# Nanobody substitutions at the interface with a SnoaL-like protein

The target was a SnoaL-like domain-containing protein from Enterobacterales. Its binding site combined a leucine-rich helical face, neighbouring strands and charged loops.

Target sequence: MNENPSIAVVLDALQRVVACSQHQPALIAELFSEDYRQQVDGKALDYAQFMQHMALLKQLTRSMALDIIAVAGQGEAVLTHHQVRVEKRDGGRSLVKVLAHFTVRDGKICACDELTQLLEGEHGDRDLGSRVSA

Starting nanobody: QVQLQESGGGLVQAGGSLRLSCAASGSLSSIDVIGWYRQAPGKEREFVAGIWGSGTAVYADSVKGRFTISRDNDTVYLQMNSLKPEDTAVYYCAAIRIPIGFGGGLTLYWGQGTQVTVSS

Predicted structure:
Amino acid sequence: MNENPSIAVVLDALQRVVACSQHQPALIAELFSEDYRQQVDGKALDYAQFMQHMALLKQLTRSMALDIIAVAGQGEAVLTHHQVRVEKRDGGRSLVKVLAHFTVRDGKICACDELTQLLEGEHGDRDLGSRVSA
Amino acid sequence: QVQLQESGGGLVQAGGSLRLSCAASGSLSSIDVIGWYRQAPGKEREFVAGIWGSGTAVYADSVKGRFTISRDNDTVYLQMNSLKPEDTAVYYCAAIRIPIGFGGGLTLYWGQGTQVTVSS
């Protein structure tokens, strides 16, 4: 019985691209097609924006650790339930739940639509937010 | 809603210095980093430098040692020293929410840009 090769591609991307502390443009080009489109919580990225996004992510985080809770796939579709522990370079930490729908075509990821939920930590912790004096 | 206002661009001779400013306002509570991108003619916009509220800074390799990012309350500064003709670009202030998951939620708010021209 053949295992679903699309699942393997997605797991490779999660474990080797996301959970690696270094930006890996060659690996991204191997696993993602150039017509890649991503939606995250309703915000869209194309391949060039995704590549820049990943480069910035590695500059701004110290580590990202992945916990894959469930994965399922049929045909071109792969669905994942995973969590990411993030250590930001300013010392902030976050745990994020992710539900994602990947589309894999010709052995490469061409789409991802994901929803994220912060479970621990804060968005924008220590940012340049407005201050109000009382 | 985040508003970013850049200033400080101009023409400078190679080896010279400029200081860019970005005044940030609005709903900044979800923003991790304020920083700078630049875009040279015919090239894609590239990250230059960013700073957290804590004062922690990060730099692109091409500008390390020459550029210094700093902040004073809601205003972020980019001190650019030892400028080179290849630093010629439109510089954009950016407010960044760091993506937290795989490919997750990078949100960038942009200023209008300020031109920096370095003559040889």

All structures and binding outcomes described here were computed, and none was measured. Numbering runs sequentially along each chain and follows no antibody scheme. Residues belong to the nanobody unless assigned to the target. Each round applied substitutions to the template, the best design up to that point.

## The CDR3 tip and CDR1

Round 1 introduced I34V/G53L/G101M. Ile34 had rested on target Leu128, Gly53 had grazed the same loop, and Gly101 had lain near target Met64 and Val96. Computed binding went down, and no reliable pose emerged. Enlarging either glycine may have crowded the interface.

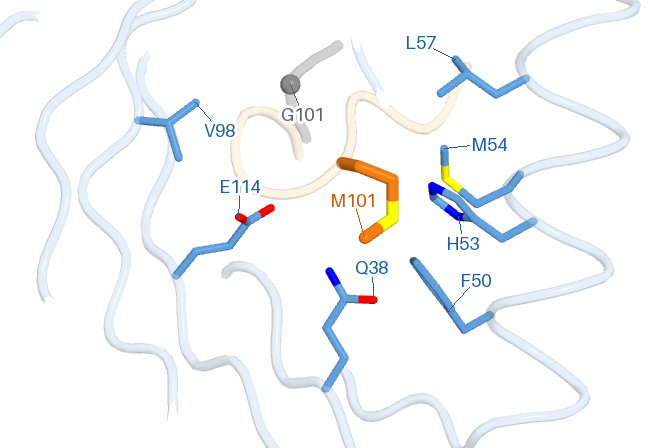
G101M overlaid on the earlier pose near target Phe50, Met54 and Leu57, with the old residue gray, the new one orange and the target blue. The close-ups each come from a single predicted structure, whose polar contacts are dashed; the text counts only contacts that most of the models share.

In round 2, S54G/F102L replaced a serine skirting target Asp90 and a phenylalanine seated among target Leu14, Val18, Phe32, Phe102 and Cys112. Predicted binding was essentially unchanged, and the template stayed. Gly54 made no stable contact and Leu102 only marginal ones, suggesting that the aromatic packing was dispensable.

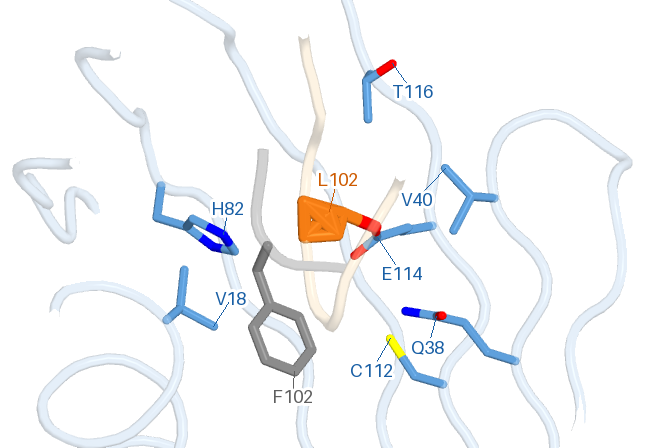
F102L beside target Val18, Gln38 and Glu114.

Round 3, V33R/F102L, paired the same leucine with replacement of Val33, which had lain against target Leu60. The variant was a poorer predicted binder and could not be placed with confidence. Because F102L had been tolerated, the likelier cause was a long, charged arginine facing a hydrophobic surface.

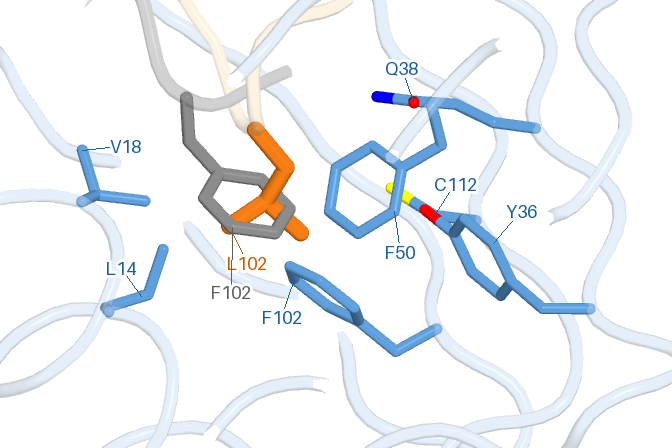
F102L with target Leu14, Val18 and Phe50.

Round 4 tested D32E/I100V. Asp32 had formed a salt bridge with target Lys88, and Ile100 had touched target Val96. Computed binding went up, making this the template. Glu32 kept the bridge and also packed against the lysine, while Val100 preserved the valine contact. Glutamate's longer reach may have helped, although neither substitution was tested alone.

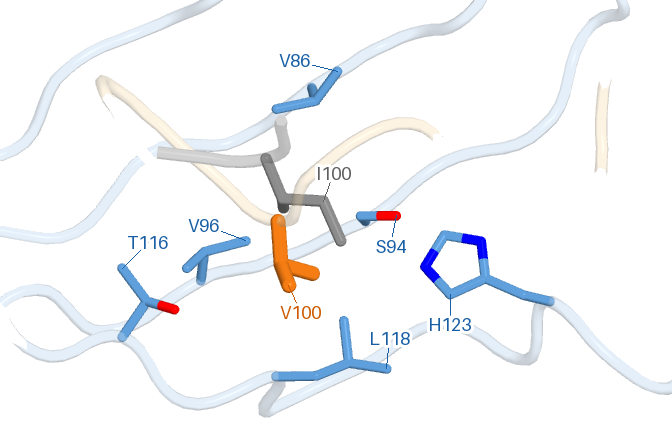
I100V near target Val96, Thr116 and Leu118.

In round 5, G26D/I31E altered Gly26, which had no regular partner, and Ile31, which had brushed target Asp127. The pair was predicted to impair binding. Glu31 formed a salt bridge with target Lys88 and touched target His123, but the pose moved. Trp52 lost its hydrogen bond to target Asp90 and Val58 left target Arg89, losses that perhaps outweighed the gains.

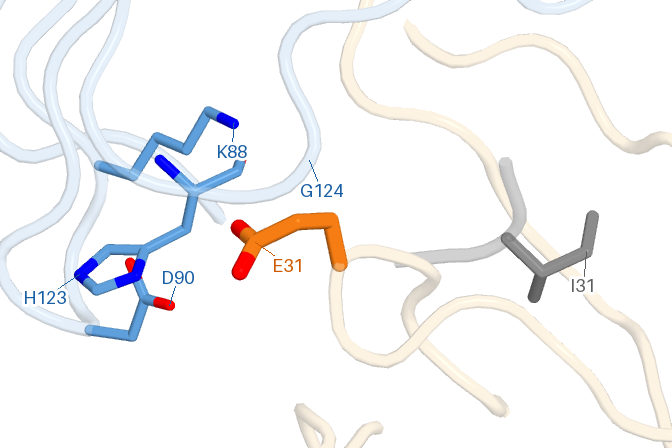
I31E near target Lys88 and His123, with the earlier binder overlaid on the new pose.

Round 6 made S27F/S29A/F102H. Ser27 had lacked a stable contact, the Ser29 backbone had hydrogen-bonded to target Asp127, and Phe102 had occupied its hydrophobic pocket. Computed binding held level, so the template was retained. His102 packed against target Val18 and Val98 and hydrogen-bonded to target Glu114, possibly offsetting the bond lost at position 29.

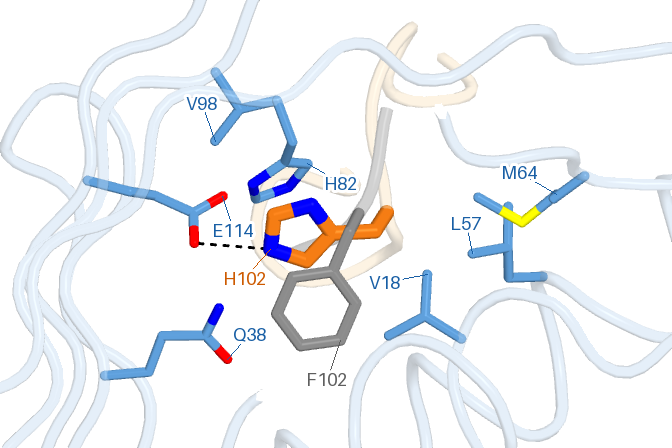
F102H among target Val18, Val98 and Glu114.

## CDR2 and the target's Lys88–Asp90 loop

Round 7, S29H/T56Q, replaced the serine bonded to target Asp127 and the threonine resting on target Asp90. The design was inferior by the score. Gln56 hydrogen-bonded to the backbone of target Arg89, but Val58 left that arginine, and positions 29 and 52 lost their hydrogen bonds. New contacts apparently did not repay those displaced.

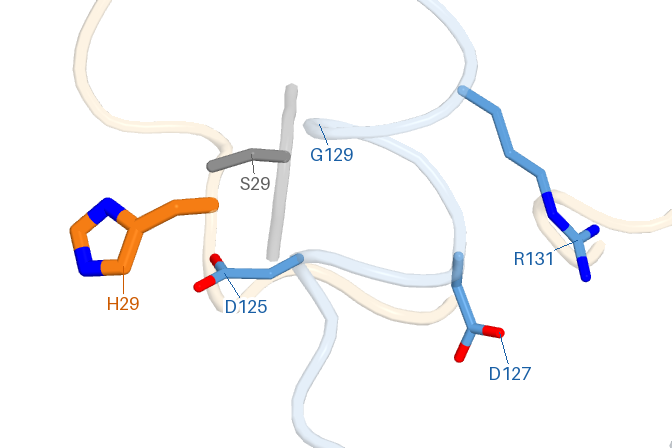
S29H beside target Asp125 and Asp127.

Round 8 examined W52E/L106T. Trp52 had covered target Leu60, Arg89 and Asp90, while Leu106 had contacted target His53 and Leu56. Computed binding fell sharply, leaving no dependable pose. Both substitutions removed hydrophobic surface, and glutamate may also have been repelled by target Asp90.

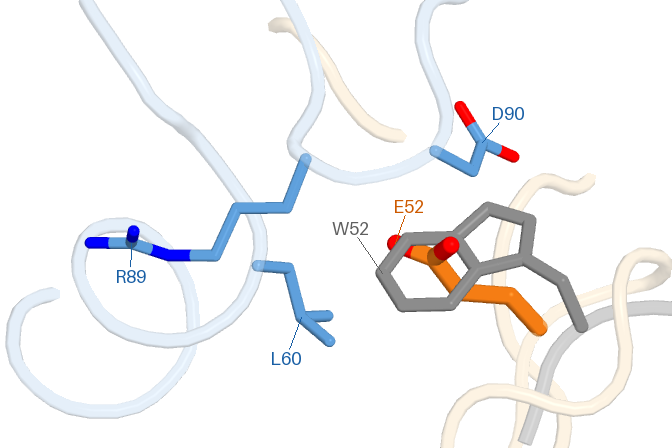
W52E with target Leu60, Arg89 and Asp90.

In round 9, W52F/G101S changed the same tryptophan and a glycine lightly touching target Leu57, Met64 and Val96. The result was a comparable predicted binder and was not carried forward. Phe52 kept the tryptophan's packing partners without its hydrogen bond, and Ser101 met target Thr116. The ring thus seemed more important than the bond, although gains elsewhere could have compensated.

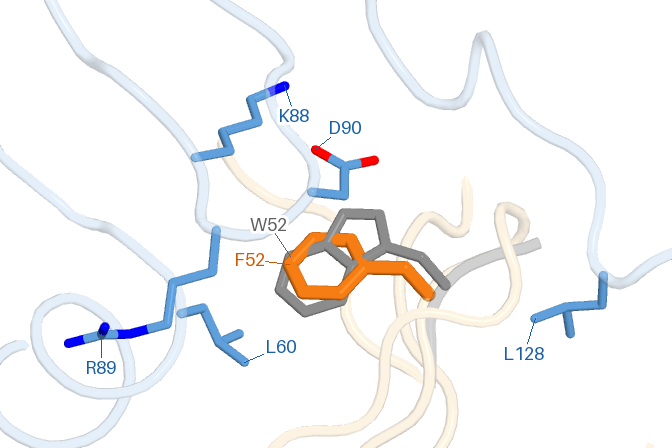
W52F against target Leu60, Arg89 and Asp90.

Round 10 applied E32H/W52N to the glutamate paired with target Lys88 and the tryptophan on the same loop. This was a much poorer predicted binder, with an uncertain pose. Loss of the acidic charge, the large ring or both could have been responsible.

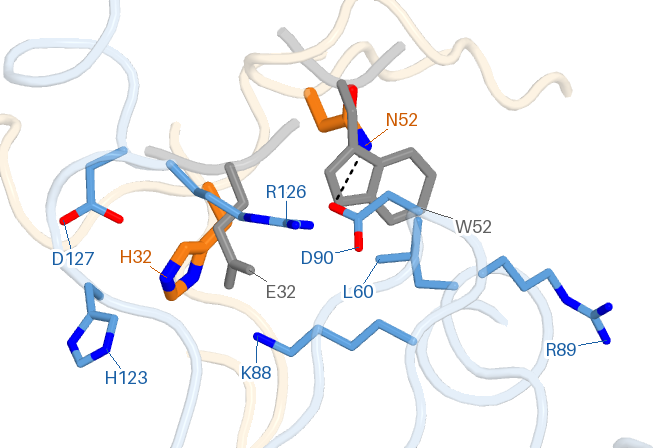
E32H/W52N near target Leu60, Lys88 and Asp90.

Round 11 combined S27Y/W52N/T56H. Ser27 had no lasting partner, whereas Trp52 and Thr56 had both touched target Asp90. The combination was predicted to impair binding severely and gave no trustworthy pose. W52N, shared with round 10, was a plausible cause but was never isolated.

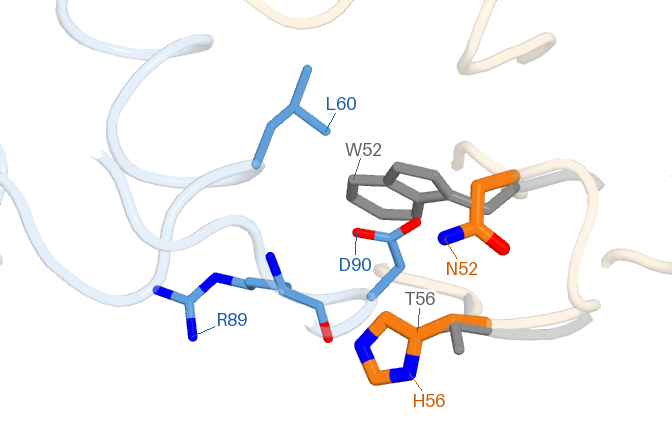
W52N/T56H overlaid on the earlier pose beside target Leu60, Arg89 and Asp90.

Round 12 introduced W52F/P99F/F102E. Trp52 had spanned target Leu60 and the loop, Pro99 had contacted target Leu57, and Phe102 had sat in its pocket. The design was superior by the score and became the template. Phe52 additionally reached target Lys88, while Val33, Val58 and Leu106 gained contacts with the target helix. Phe99 made only glancing contacts and Glu102 no stable one, so the benefit may have come from better overall seating.

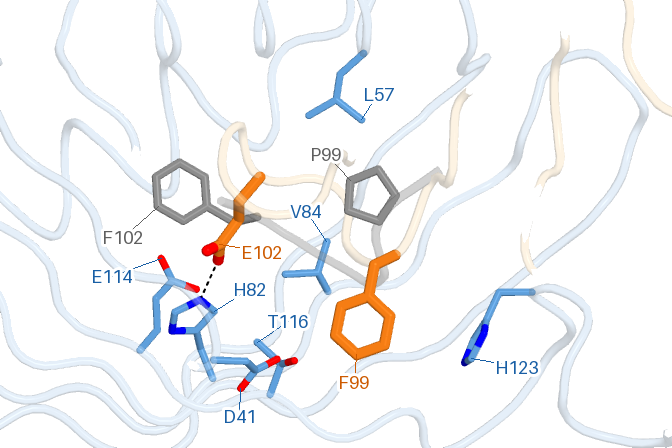
P99F/F102E with target Leu57, Glu114 and His123.

In round 13, F52K/E102W replaced the ring lying on target Leu60 and Lys88–Asp90, together with the unengaged glutamate. Computed binding went down steeply, and the pose was unresolved. Since position 102 had previously accommodated an aromatic residue, the more probable fault was lysine's positive charge beside target Lys88 and Arg89.

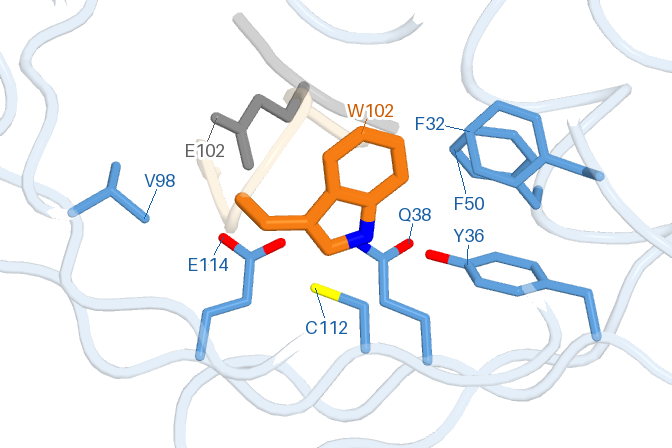
E102W overlaid on the earlier pose among target Phe32, Tyr36 and Phe50.

## Around target Leu60 and the adjoining strands

Round 14 tested V33L/R97Y. Val33 had contacted target Leu60, and Arg97 had no consistent partner. The variant was far inferior by the score. Leu33 still met that leucine and Tyr97 remained unengaged, but the nanobody shifted, separating Phe52 and Val58 from target Arg89. Extra bulk at position 33 may have displaced CDR2.

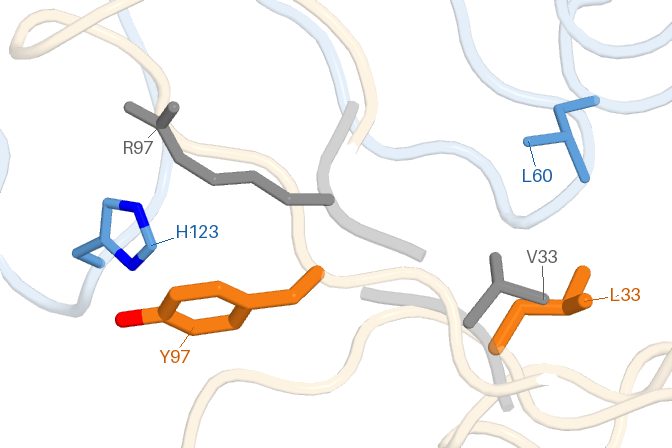
V33L/R97Y with target Leu60 and His123.

Round 15 made V33I/T56N/G101M. Val33 and Thr56 had rested on target Leu60 and Asp90, respectively, while Gly101 had no stable contact. A much poorer predicted binder resulted. Asn56 hydrogen-bonded to the backbone of target Asp90, and Met101 reached target Leu57, Val86 and Lys88. However, Phe52 lost target Arg89, and Phe47 and Val58 lost contacts on the target helix. The larger side chains may have disturbed the existing fit.

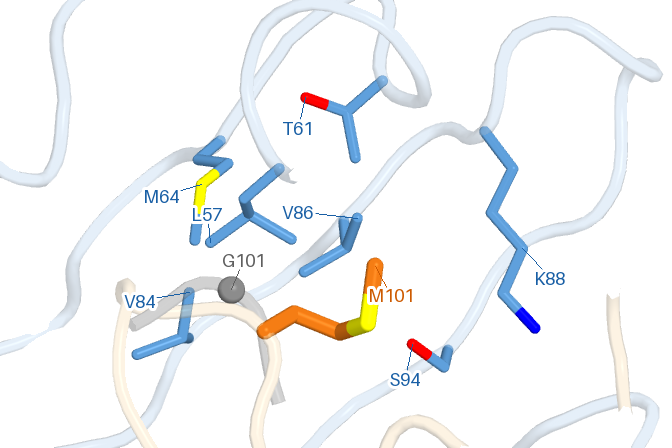
G101M among target Leu57, Val86 and Lys88.

In round 16, I98L/F99L changed an isoleucine on target Leu60 and a phenylalanine skimming target Ser94, Val96, Leu118 and His123. The pair was predicted to improve binding and was adopted into the template. In a shifted pose, Leu98 spanned target Leu60 and Lys88, and Leu99 settled on target Val86. The Gly101 backbone hydrogen-bonded to target Thr116, and Glu102 met target His123. Together, the leucines probably fitted CDR3 more closely to the strands.

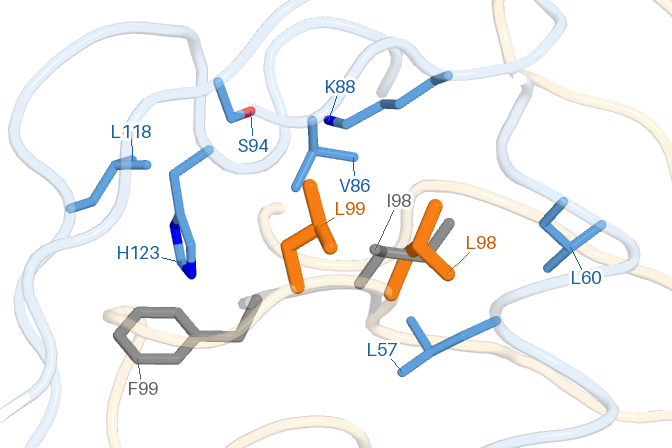
I98L/F99L beside target Leu60, Val86 and Lys88.

Round 17, Y59L/V100A, replaced a tyrosine grazing target Gln59 and a valine touching target Val96 and Thr116. Computed binding scarcely moved, and the template stood. Ala100 kept only the threonine contact while Leu98 gained target Leu57, suggesting that position 100 needed little bulk.

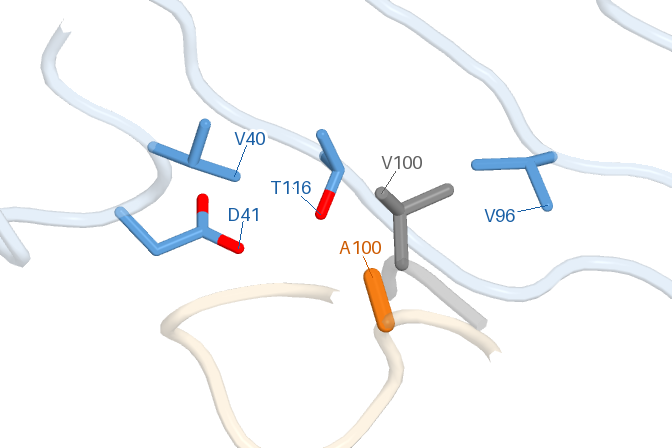
V100A near target Val96 and Thr116.

Round 18 examined S30T/L99N. Ser30 had brushed target Gly124, and Leu99 had packed against target Val86. Computed binding went down. Neither new residue held a contact, and Glu102 lost its packing with target His123. Polar asparagine was probably a poor partner for the target valine.

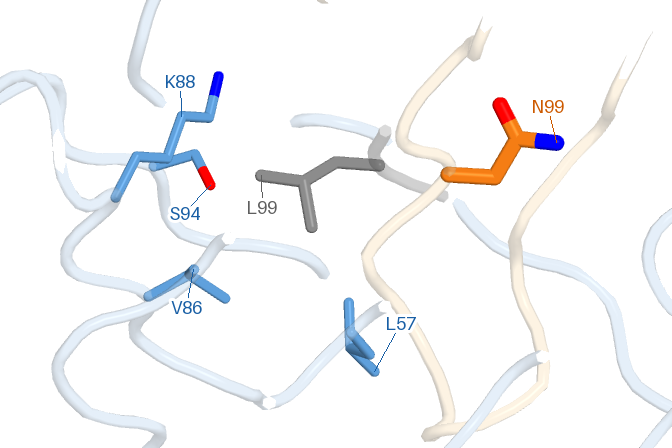
L99N with target Leu57, Val86 and Lys88.

## The interface as a whole

The best design came from round 16 and carried D32E/W52F/I98L/P99L/I100V/F102E. It was a far better predicted binder than the starting nanobody, with a confidently modelled interface.

Final nanobody: QVQLQESGGGLVQAGGSLRLSCAASGSLSSIEVIGWYRQAPGKEREFVAGIFGSGTAVYADSVKGRFTISRDNDTVYLQMNSLKPEDTAVYYCAAIRLLVGEGGGLTLYWGQGTQVTVSS

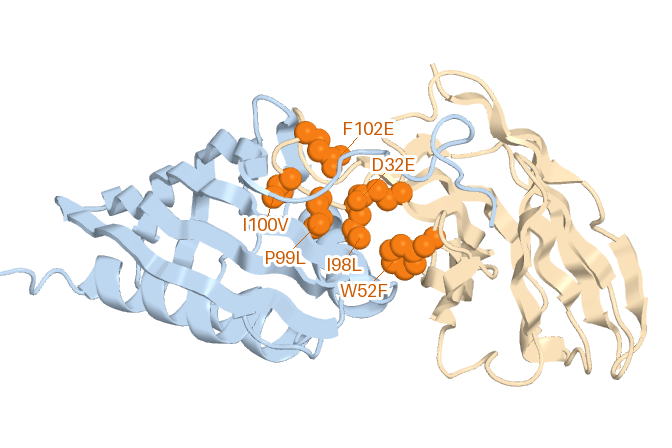
The final complex, with the target pale blue, the nanobody pale orange and side chains differing from the start as orange spheres.

The predictions favored hydrophobic coverage of the target helix from His53 to Leu60, supplied by Val33, Phe47, Ile96, Leu98, Leu106 and Leu108. At the target's Lys88–Asp90 loop, they favored an acidic residue at nanobody position 32 and an aromatic ring at 52, supported by Thr56 and Val58. Along the strands, the preferred arrangement placed Leu99 on target Val86, a small aliphatic residue at 100, and the Gly101 backbone in hydrogen bonds with target Thr116 and Leu118. Position 102 tolerated varied chemistry, with glutamate ultimately hydrogen-bonding to target His123.

The changes to avoid, all inferred from combined substitutions, were polar or charged replacements for the ring at 52, side chains larger than valine at 33, methionine at 101 and asparagine at 99. The predictions also disfavored variants that lost CDR2 packing against target Arg89, even when new contacts formed elsewhere.